Designing a minibinder against a mycofactocin system regulator

The target was the mycofactocin system transcriptional regulator from Dermatophilus congolensis.

Target sequence: MHTTNNQLPHSNQPTPQPPHRPAPPPTEGLRERKKRQTRARIHRSAVELTDQHGLDTLTIEAIAARADVSPRTVFNYYRSKEAAILGIDSDIPEQVTAALEQQPPNICPLTALRNALRSLITAPRIDEEFTATRRRVLTDHPELATTSMSLVIETEKSLTKALLTRLTHNNTDTNNAHLHMQAALLATAAVGATRATWVTRAHHDLDPQSTLETFERAFDALQTGLPPTPTATTTAPAPPRPHTPATHPSR

Starting binder sequence: MADQFAFLFDYLYDFAKEVLANGGSEEDFSRLLRRRLRRARRSSNGDLVDKVLATGAAIFRFLS

Here is the predicted structure of the unmutated complex.
């Protein structure tokens, strides 16, 4: 949990906030808090209606009515009913690339990507009962996976473009095939590290702090090089081969 | 935002684990996943279906 305010050396000072109110993010203003709450109500309504009545019968009008907003308001946040069910608002690829673009221009590109992607690991959780309902809906309607894949692809493309712009700005050569390869490699590696973190979380049932630590270790490894595999193959001759290759020709 | 990106990988991981626990092969996994994605095909998203299948197969191989 990060406490970020203008007095970072004094982040341990007690705050006299009432205990019954959810703590807002330190930099979030009133307008952004209302948008986040509206986005969450629409998402929750879409999931609950799908759980109750199925995906095929779901309409934007029904989501809007349950969320107590207009259908236009639903479209302001979500491109489709599938996006609303998945919680994929229309701004997500822009938010991720904006986080990259806000990084200092002179730092390591992998550090910039690490900082931009950290928010995908540290985002606030929804309550546990809603999480179970959402998982049931997603399991029952696996066709939604293509909408999720589209988000992943769109975001990786946007990151690659933003990273190429960043690399080109820091390099007097333009339209260099080397810079294109660097942008693609770095974006792919960073997205891969993030994916590996989520798979590791699922496999070991990691809590949020352990998930974040896994993310940081993955980027540490990318930035310093992966450690050598602890084997003897590079420093010792291979053991005498068994006679197997001469005994069993494969075919 | 984390949940939005994690959904796909969580789903594919859970399905791969289920198929593996039932003694299924990677070929079984891909066939069953393609069947589950047939509704998405009516939206002309064959490329997206193929990418979901490829990602799922990679996760299945990781678990095998």
């Amino acid at each position: 949990m990060h406490t970020t305010n203008n007095q970072l050396p004094h982040s341990n000072q007690p705050t006299p906030q009432p205990p019954h109110r959810p703590a807002p993010p330190p930099t979030e203003g009133l307008r952004e808090r209302k948008k986040r709450q509206t986005r969450a109500r629409i998402h929750r309504s879409a999931v609950e209606l799908t759980d109750q009545h199925g995906l095929d019968t779901l309409t934007i009008e029904a989501i809007a009515a349950r969320a107590d907003v207009s259908p236009r308001t639903v479209f302001n946040y979500y491109r489709s009913k599938e996006a609303a069910i998945l919680g994929i608002d229309s701004d997500i690829p822009e938010q991720v690339t904006a986080a990259l673009e806000q990084q200092p221009p002179n730092i390591c590109p992998l550090t910039a990507l690490r900082n931009a992607l950290r928010s995908l690991i540290t985002a606030p959780r929804i309550d546990e009962e809603f999480t179970a309902t959402r998982r049931r809906v997603l399991t029952d309607h696996p066709e939604l996976a293509t909408t999720s894949m589209s988000l992943v692809i769109e975001t990786e493309k946007s990151l690659t473009k933003a990273l190429l712009t960043r690399l080109t700005h820091n390099n007097t050569d333009t339209n260099n095939a080397h810079l294109h390869m660097q942008a693609a490699l770095l974006a792919t590696a960073a997205v891969g590290a993030t994916r590996a973190t989520w798979v590791t979380r699922a496999h070991h049932d990691l809590d949020p702090q352990s998930t974040l630590e896994t993310f940081e270790r993955a980027f540490d490894a990318l930035q310093t090089g992966l450690p050598p595999t602890p084997t003897a193959t590079t420093t010792a001759p291979a053991p005498p081969r068994p006679h197997t290759p001469a005994t069993h020709p494969s075919r | 935002m984390a949940d939005q990106f994690a959904f796909l990988f969580d789903y594919l991981y859970d399905f791969a684990k289920e198929v593996l626990a039932n003694g299924g092969s990677e070929e079984d996994f891909s066939r069953l996943l393609r069947r589950r994605l047939r509704r998405a095909r009516r939206s002309s998203n064959g490329d997206l279906v193929d990418k979901v299948l490829a990602t799922g197969a990679a996760i299945f191989r990781f678990l095998s």

All structures and binding effects described here were computed, and only experiments could confirm them.

The first variant put alanine in place of the binder's Lys51, which lay in helix 3 against the target's Met149 and Ile153. It ranked about level with the start, which remained the incumbent. Alanine kept Met149 and lost Ile153, suggesting that the long lysine side chain added little.

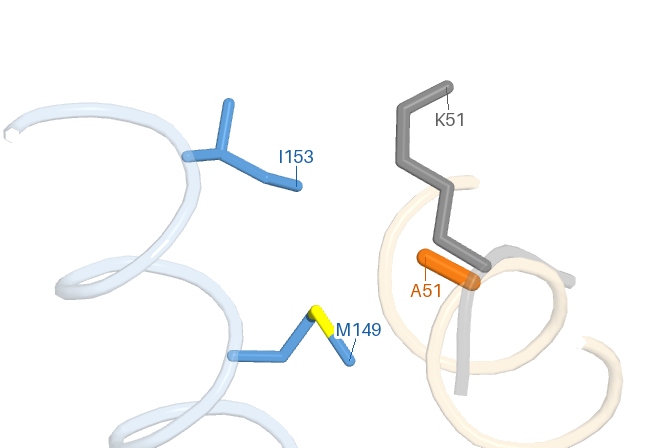
Alanine (orange) in place of Lys51 (gray), with target residues Met149 and Ile153 (blue). Here and below, any dashes link polar atoms that lie close in one sampled model; the description keeps to bonds found in a majority of the models.

Next came valine in place of Gln4, in helix 1. The glutamine hydrogen-bonded to the backbone of the target's Gly87 and touched Ile88 and Ile92. This change was predicted to impair binding and was dropped. Valine met the target's Ile88 and Leu151, but its side chain could not make the hydrogen bond, and the binder's neighboring Phe5 lost several contacts. Either loss may have mattered.

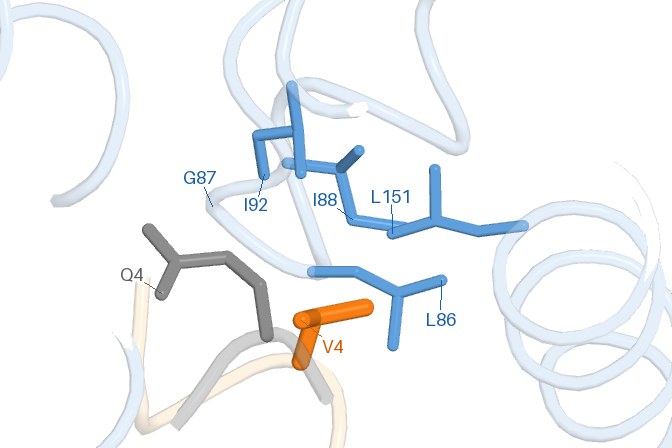
Valine in place of Gln4, with target residues Gly87, Ile88, Ile92 and Leu151.

Leucine was then tried in place of Phe5, whose ring sat among the target's Ile92, Val96, Leu120, Leu151, Val152, Thr155 and Trp198. The variant ranked far lower. Leucine reached only Leu120, Leu151 and Trp198, so it was probably too small, or the wrong shape, to fill this hydrophobic pocket.

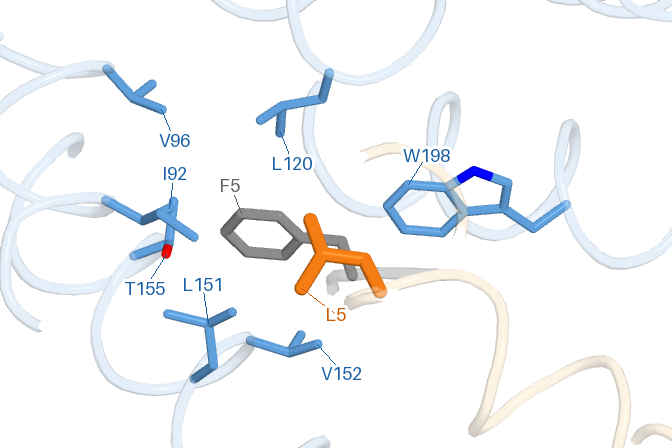
Leucine in place of Phe5, with target residues including Ile92, Leu120, Leu151 and Trp198.

In helix 2, lysine went in place of Arg36, which rested on the target's Pro142. Predicted binding hardly moved, and the incumbent stayed. Lysine touched the same proline, and either long, positive side chain apparently served.

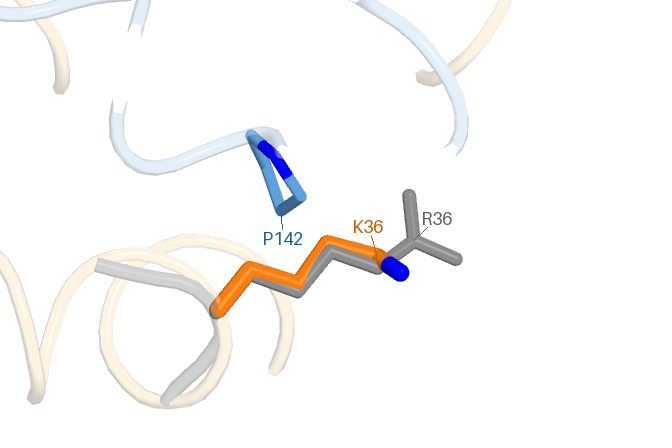
Lysine in place of Arg36, with the target's Pro142.

Back in helix 1, leucine was put in place of Phe7, which contacted the target's Leu86, Leu138 and Ser148. The change was expected to enhance affinity, and this variant became the incumbent. Leucine kept Leu138 and lay against the target's Arg134 and Arg135. Nearby, the binder's Asp3 gained a backbone hydrogen bond with Arg134, and its Asp10 packed against Arg135. The smaller side chain may have let the helix settle closer to these arginines.

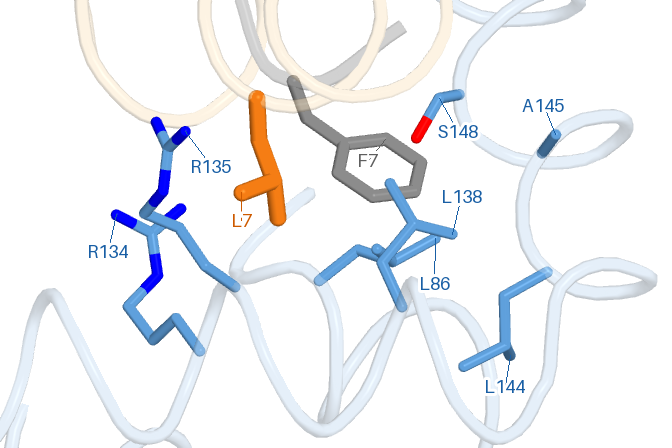
Leucine in place of Phe7, with target residues Leu86, Arg134, Arg135, Leu138 and Ser148.

Two changes then came together, phenylalanine in place of Met1 and tyrosine in place of Phe9. The terminal methionine touched the target's Ile92, Val96 and Leu120, while Phe9, in helix 1, touched the target's Val152, Arg195 and Trp198. The pair ranked alongside the incumbent and was not kept. The new phenylalanine added the target's Gln95 and the tyrosine lost Val152, leaving most of the packing intact.

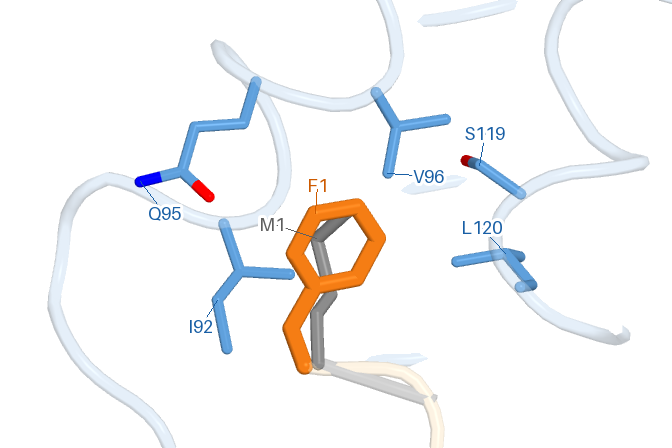
Phenylalanine in place of Met1, with target residues Ile92, Gln95, Val96 and Leu120.

Another pair put phenylalanine in place of Asp3 and aspartate in place of Phe5. Asp3 formed a salt bridge with the target's Arg134, and Phe5 filled the hydrophobic pocket. Together the changes were predicted to destabilize the complex severely. The binder adopted a different pose, with its Phe3 against the target's Phe75 and its Asp5 just grazing the target's Arg72. The cost of burying a charge was a likely cause, though it could not be separated from the loss of the salt bridge.

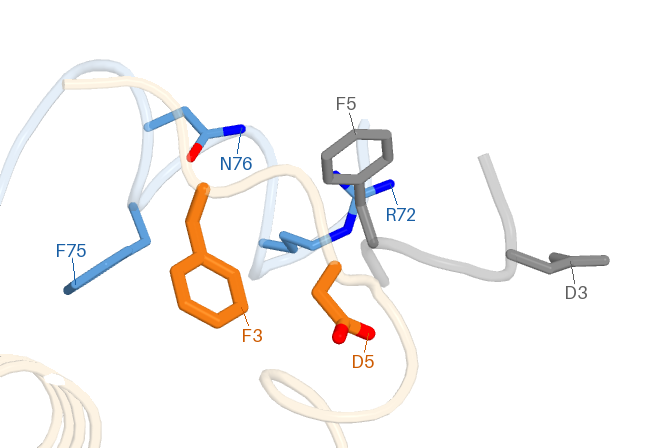
Phenylalanine in place of Asp3 and aspartate in place of Phe5, with the old binder overlaid on the new pose beside target residues Arg72, Phe75 and Asn76.

Alanine in place of Tyr11 removed a helix 1 ring that lay on the target's Leu138 and Thr139. This variant ranked far below the incumbent. It could not be placed on the target with confidence, so there were no new contacts to interpret, but the ring may have helped anchor the helix.

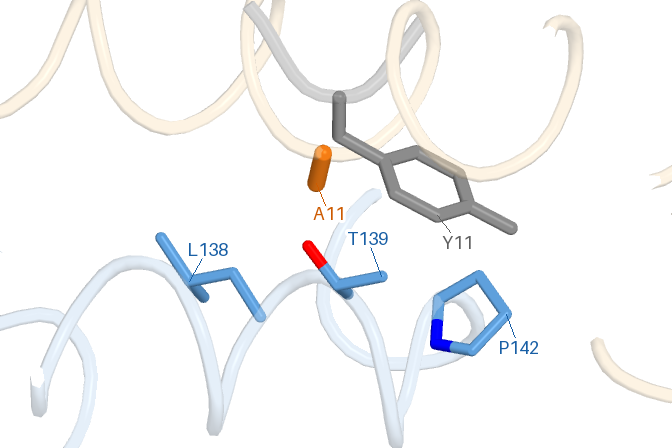
Alanine in place of Tyr11, with target residues Leu138, Thr139 and Pro142.

Next door, glutamate went in place of Asp10, which formed salt bridges with the target's Arg135 and Arg201. Expected affinity was essentially unchanged, so aspartate stayed. Glutamate made both bridges, suggesting that charge mattered more here than length.

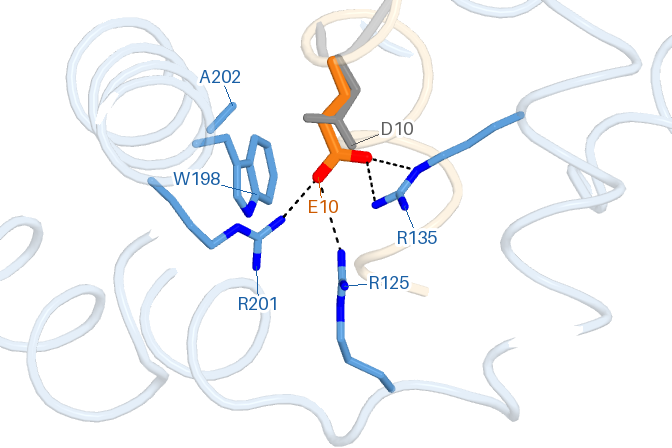
Glutamate in place of Asp10, with target residues including Arg135 and Arg201.

Arginine was then put in place of Leu8, a helix 1 residue nestled against the target's Ala145, Ser148 and Met149. The change was predicted to impair binding greatly. The pose shifted, and arginine found no consistent partner. That largely nonpolar patch probably could not accommodate a long, charged side chain.

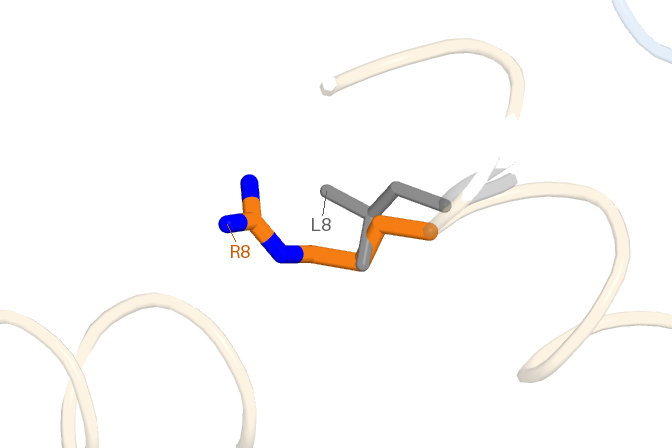
Arginine in place of Leu8, with the old binder overlaid on the new pose.

Tyrosine in place of Phe9 returned on its own, at the site formed by the target's Val152, Arg195 and Trp198. It ranked about the same and was set aside. The ring again held Arg195 and Trp198 without Val152, so the added hydroxyl seemed to be tolerated.

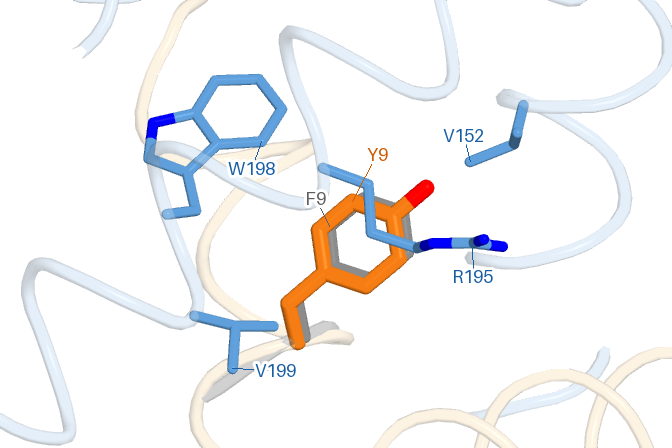
Tyrosine in place of Phe9, with target residues Val152, Arg195, Trp198 and Val199.

Histidine in place of Tyr11 changed the ring that covered the target's Leu138 and Thr139. A large reduction in affinity was expected. The binder sat differently, and histidine made no lasting contact with the target. Taken with the alanine result, this suggested that the site needed tyrosine's larger packing surface.

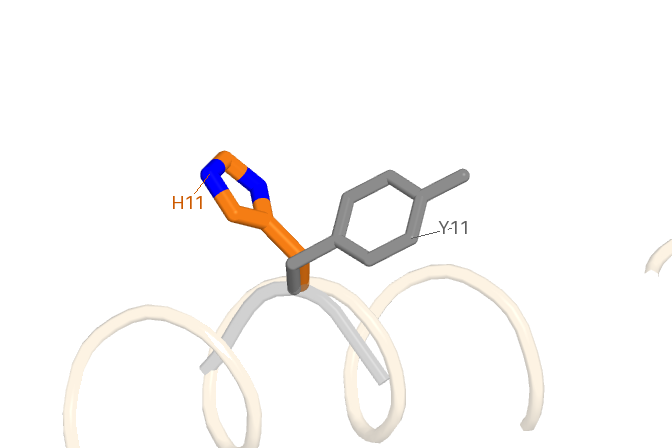
Histidine in place of Tyr11, with the old binder overlaid on the new pose.

The next variant combined glycine in place of Ser44 with alanine in place of Lys51. Ser44 sat in a loop without a regular target partner, and Lys51 touched the target's Met149 and Ile153. The pair was predicted to stabilize the complex, and both changes joined Leu7 in the new incumbent. Glycine likewise had no regular partner, and alanine kept only Met149. The binder's Arg39 gained a salt bridge with the target's Glu143, while binder residues Leu48 and Thr55 lost touch with Met149. A more flexible loop may have let the helices adjust. However, glycine was never tried alone, and alanine had been neutral in an earlier background, so the credit belonged to the pair.

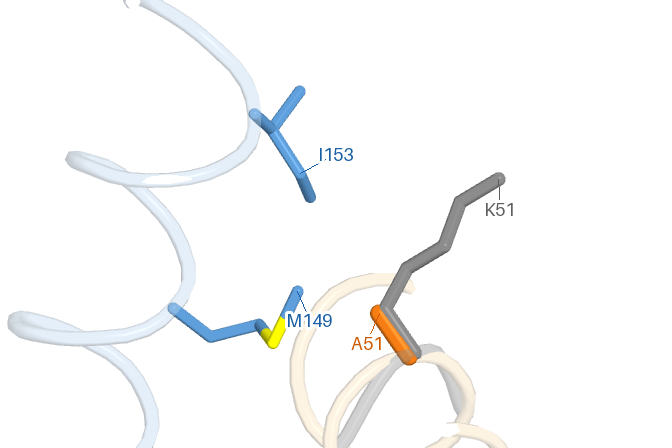
Alanine in place of Lys51, with target residues Met149 and Ile153.

Serine in place of Ala2, at the start of helix 1, was then paired with tyrosine in place of Phe9. On the target, the alanine touched Leu120 and Trp198, and the phenylalanine touched Arg195 and Trp198. The ranking barely changed, and neither was carried forward. Tyrosine kept both partners, while serine lost Trp198 and hydrogen-bonded to the backbone of Leu120, perhaps an even trade.

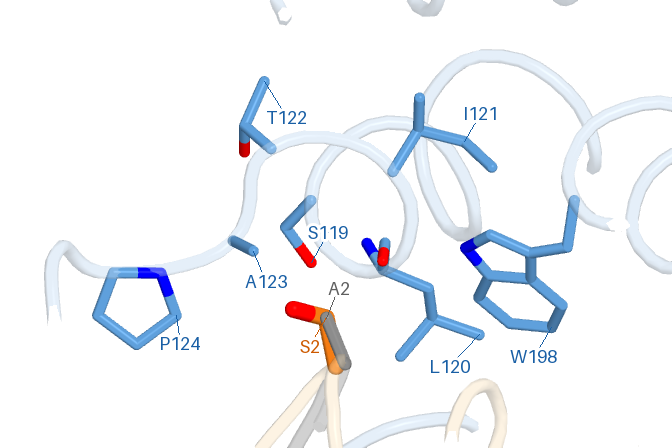
Serine in place of Ala2, with target residues including Leu120, Ala123 and Trp198.

Glutamine in place of Phe9 removed the ring beside the target's Arg195 and Trp198. This variant ranked much lower. Glutamine touched the target's Arg195 and Val199 but lost Trp198, and the binder's Met1, Gln4 and Leu7 also shed contacts. Since tyrosine had been tolerated, an aromatic ring against Trp198 seemed to be the important feature.

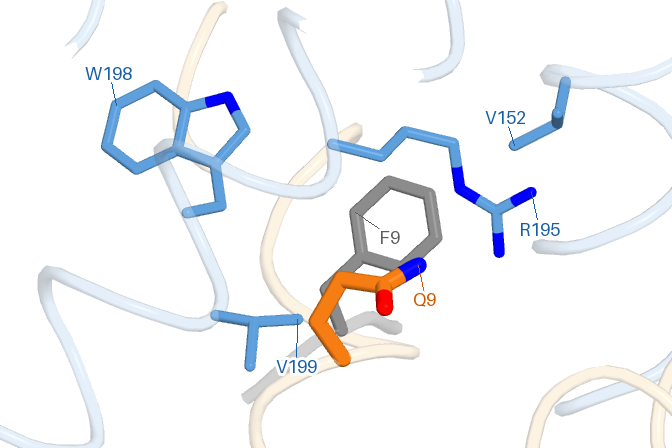
Glutamine in place of Phe9, with target residues Val152, Arg195, Trp198 and Val199.

Phenylalanine in place of Met1 was also tried alone, where methionine now touched the target's Ile92 and Leu120. Predicted binding stayed about level, and the incumbent was retained. The ring kept both contacts and added the target's Gln95, but the extra packing brought no evident benefit.

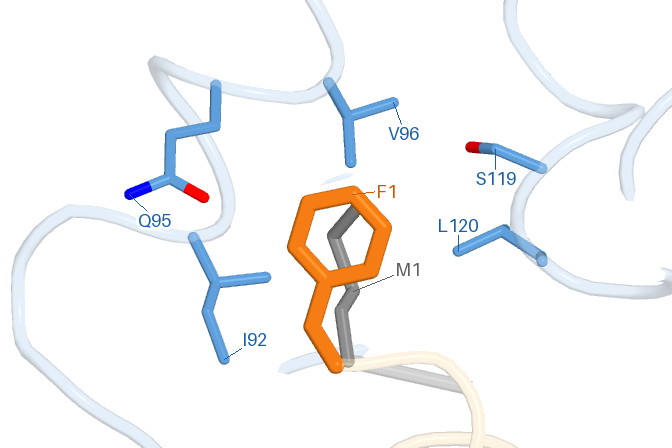
Phenylalanine in place of Met1, with target residues Ile92, Gln95, Val96 and Leu120.

The best design overall carried leucine in place of Phe7, glycine in place of Ser44 and alanine in place of Lys51. It ranked far higher than the start, and its interface was predicted with confidence.

Final binder sequence: MADQFALLFDYLYDFAKEVLANGGSEEDFSRLLRRRLRRARRSGNGDLVDAVLATGAAIFRFLS

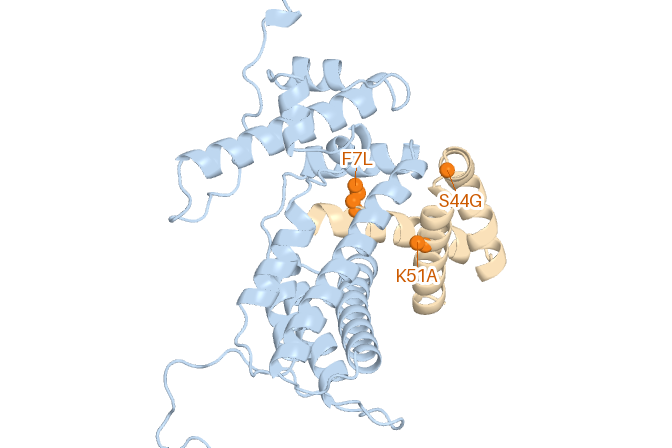
The final complex, with the target pale blue, the binder pale orange and the side chains that differ from the start as orange spheres.

The predictions favored an interface carried by the binder's helix 1. It needed phenylalanine at position 5 in the hydrophobic pocket, leucine at 8 against the target's Ala145 and Met149, an aromatic ring at 9 beside the target's Trp198, and tyrosine at 11 over the target's Leu138 and Thr139. Hydrogen-bonding glutamine was preferred to valine at position 4, and leucine to phenylalanine at 7, while acidic residues at 3 and 10 paired with target arginines. Beyond that helix, glycine at 44 and alanine at 51 were favored together, and positions 1 and 36 accepted similar side chains. What the predictions argued against was shrinking the rings at 5 and 11, giving up the ring at 9, or putting charge into the hydrophobic contacts at 8 and probably 5.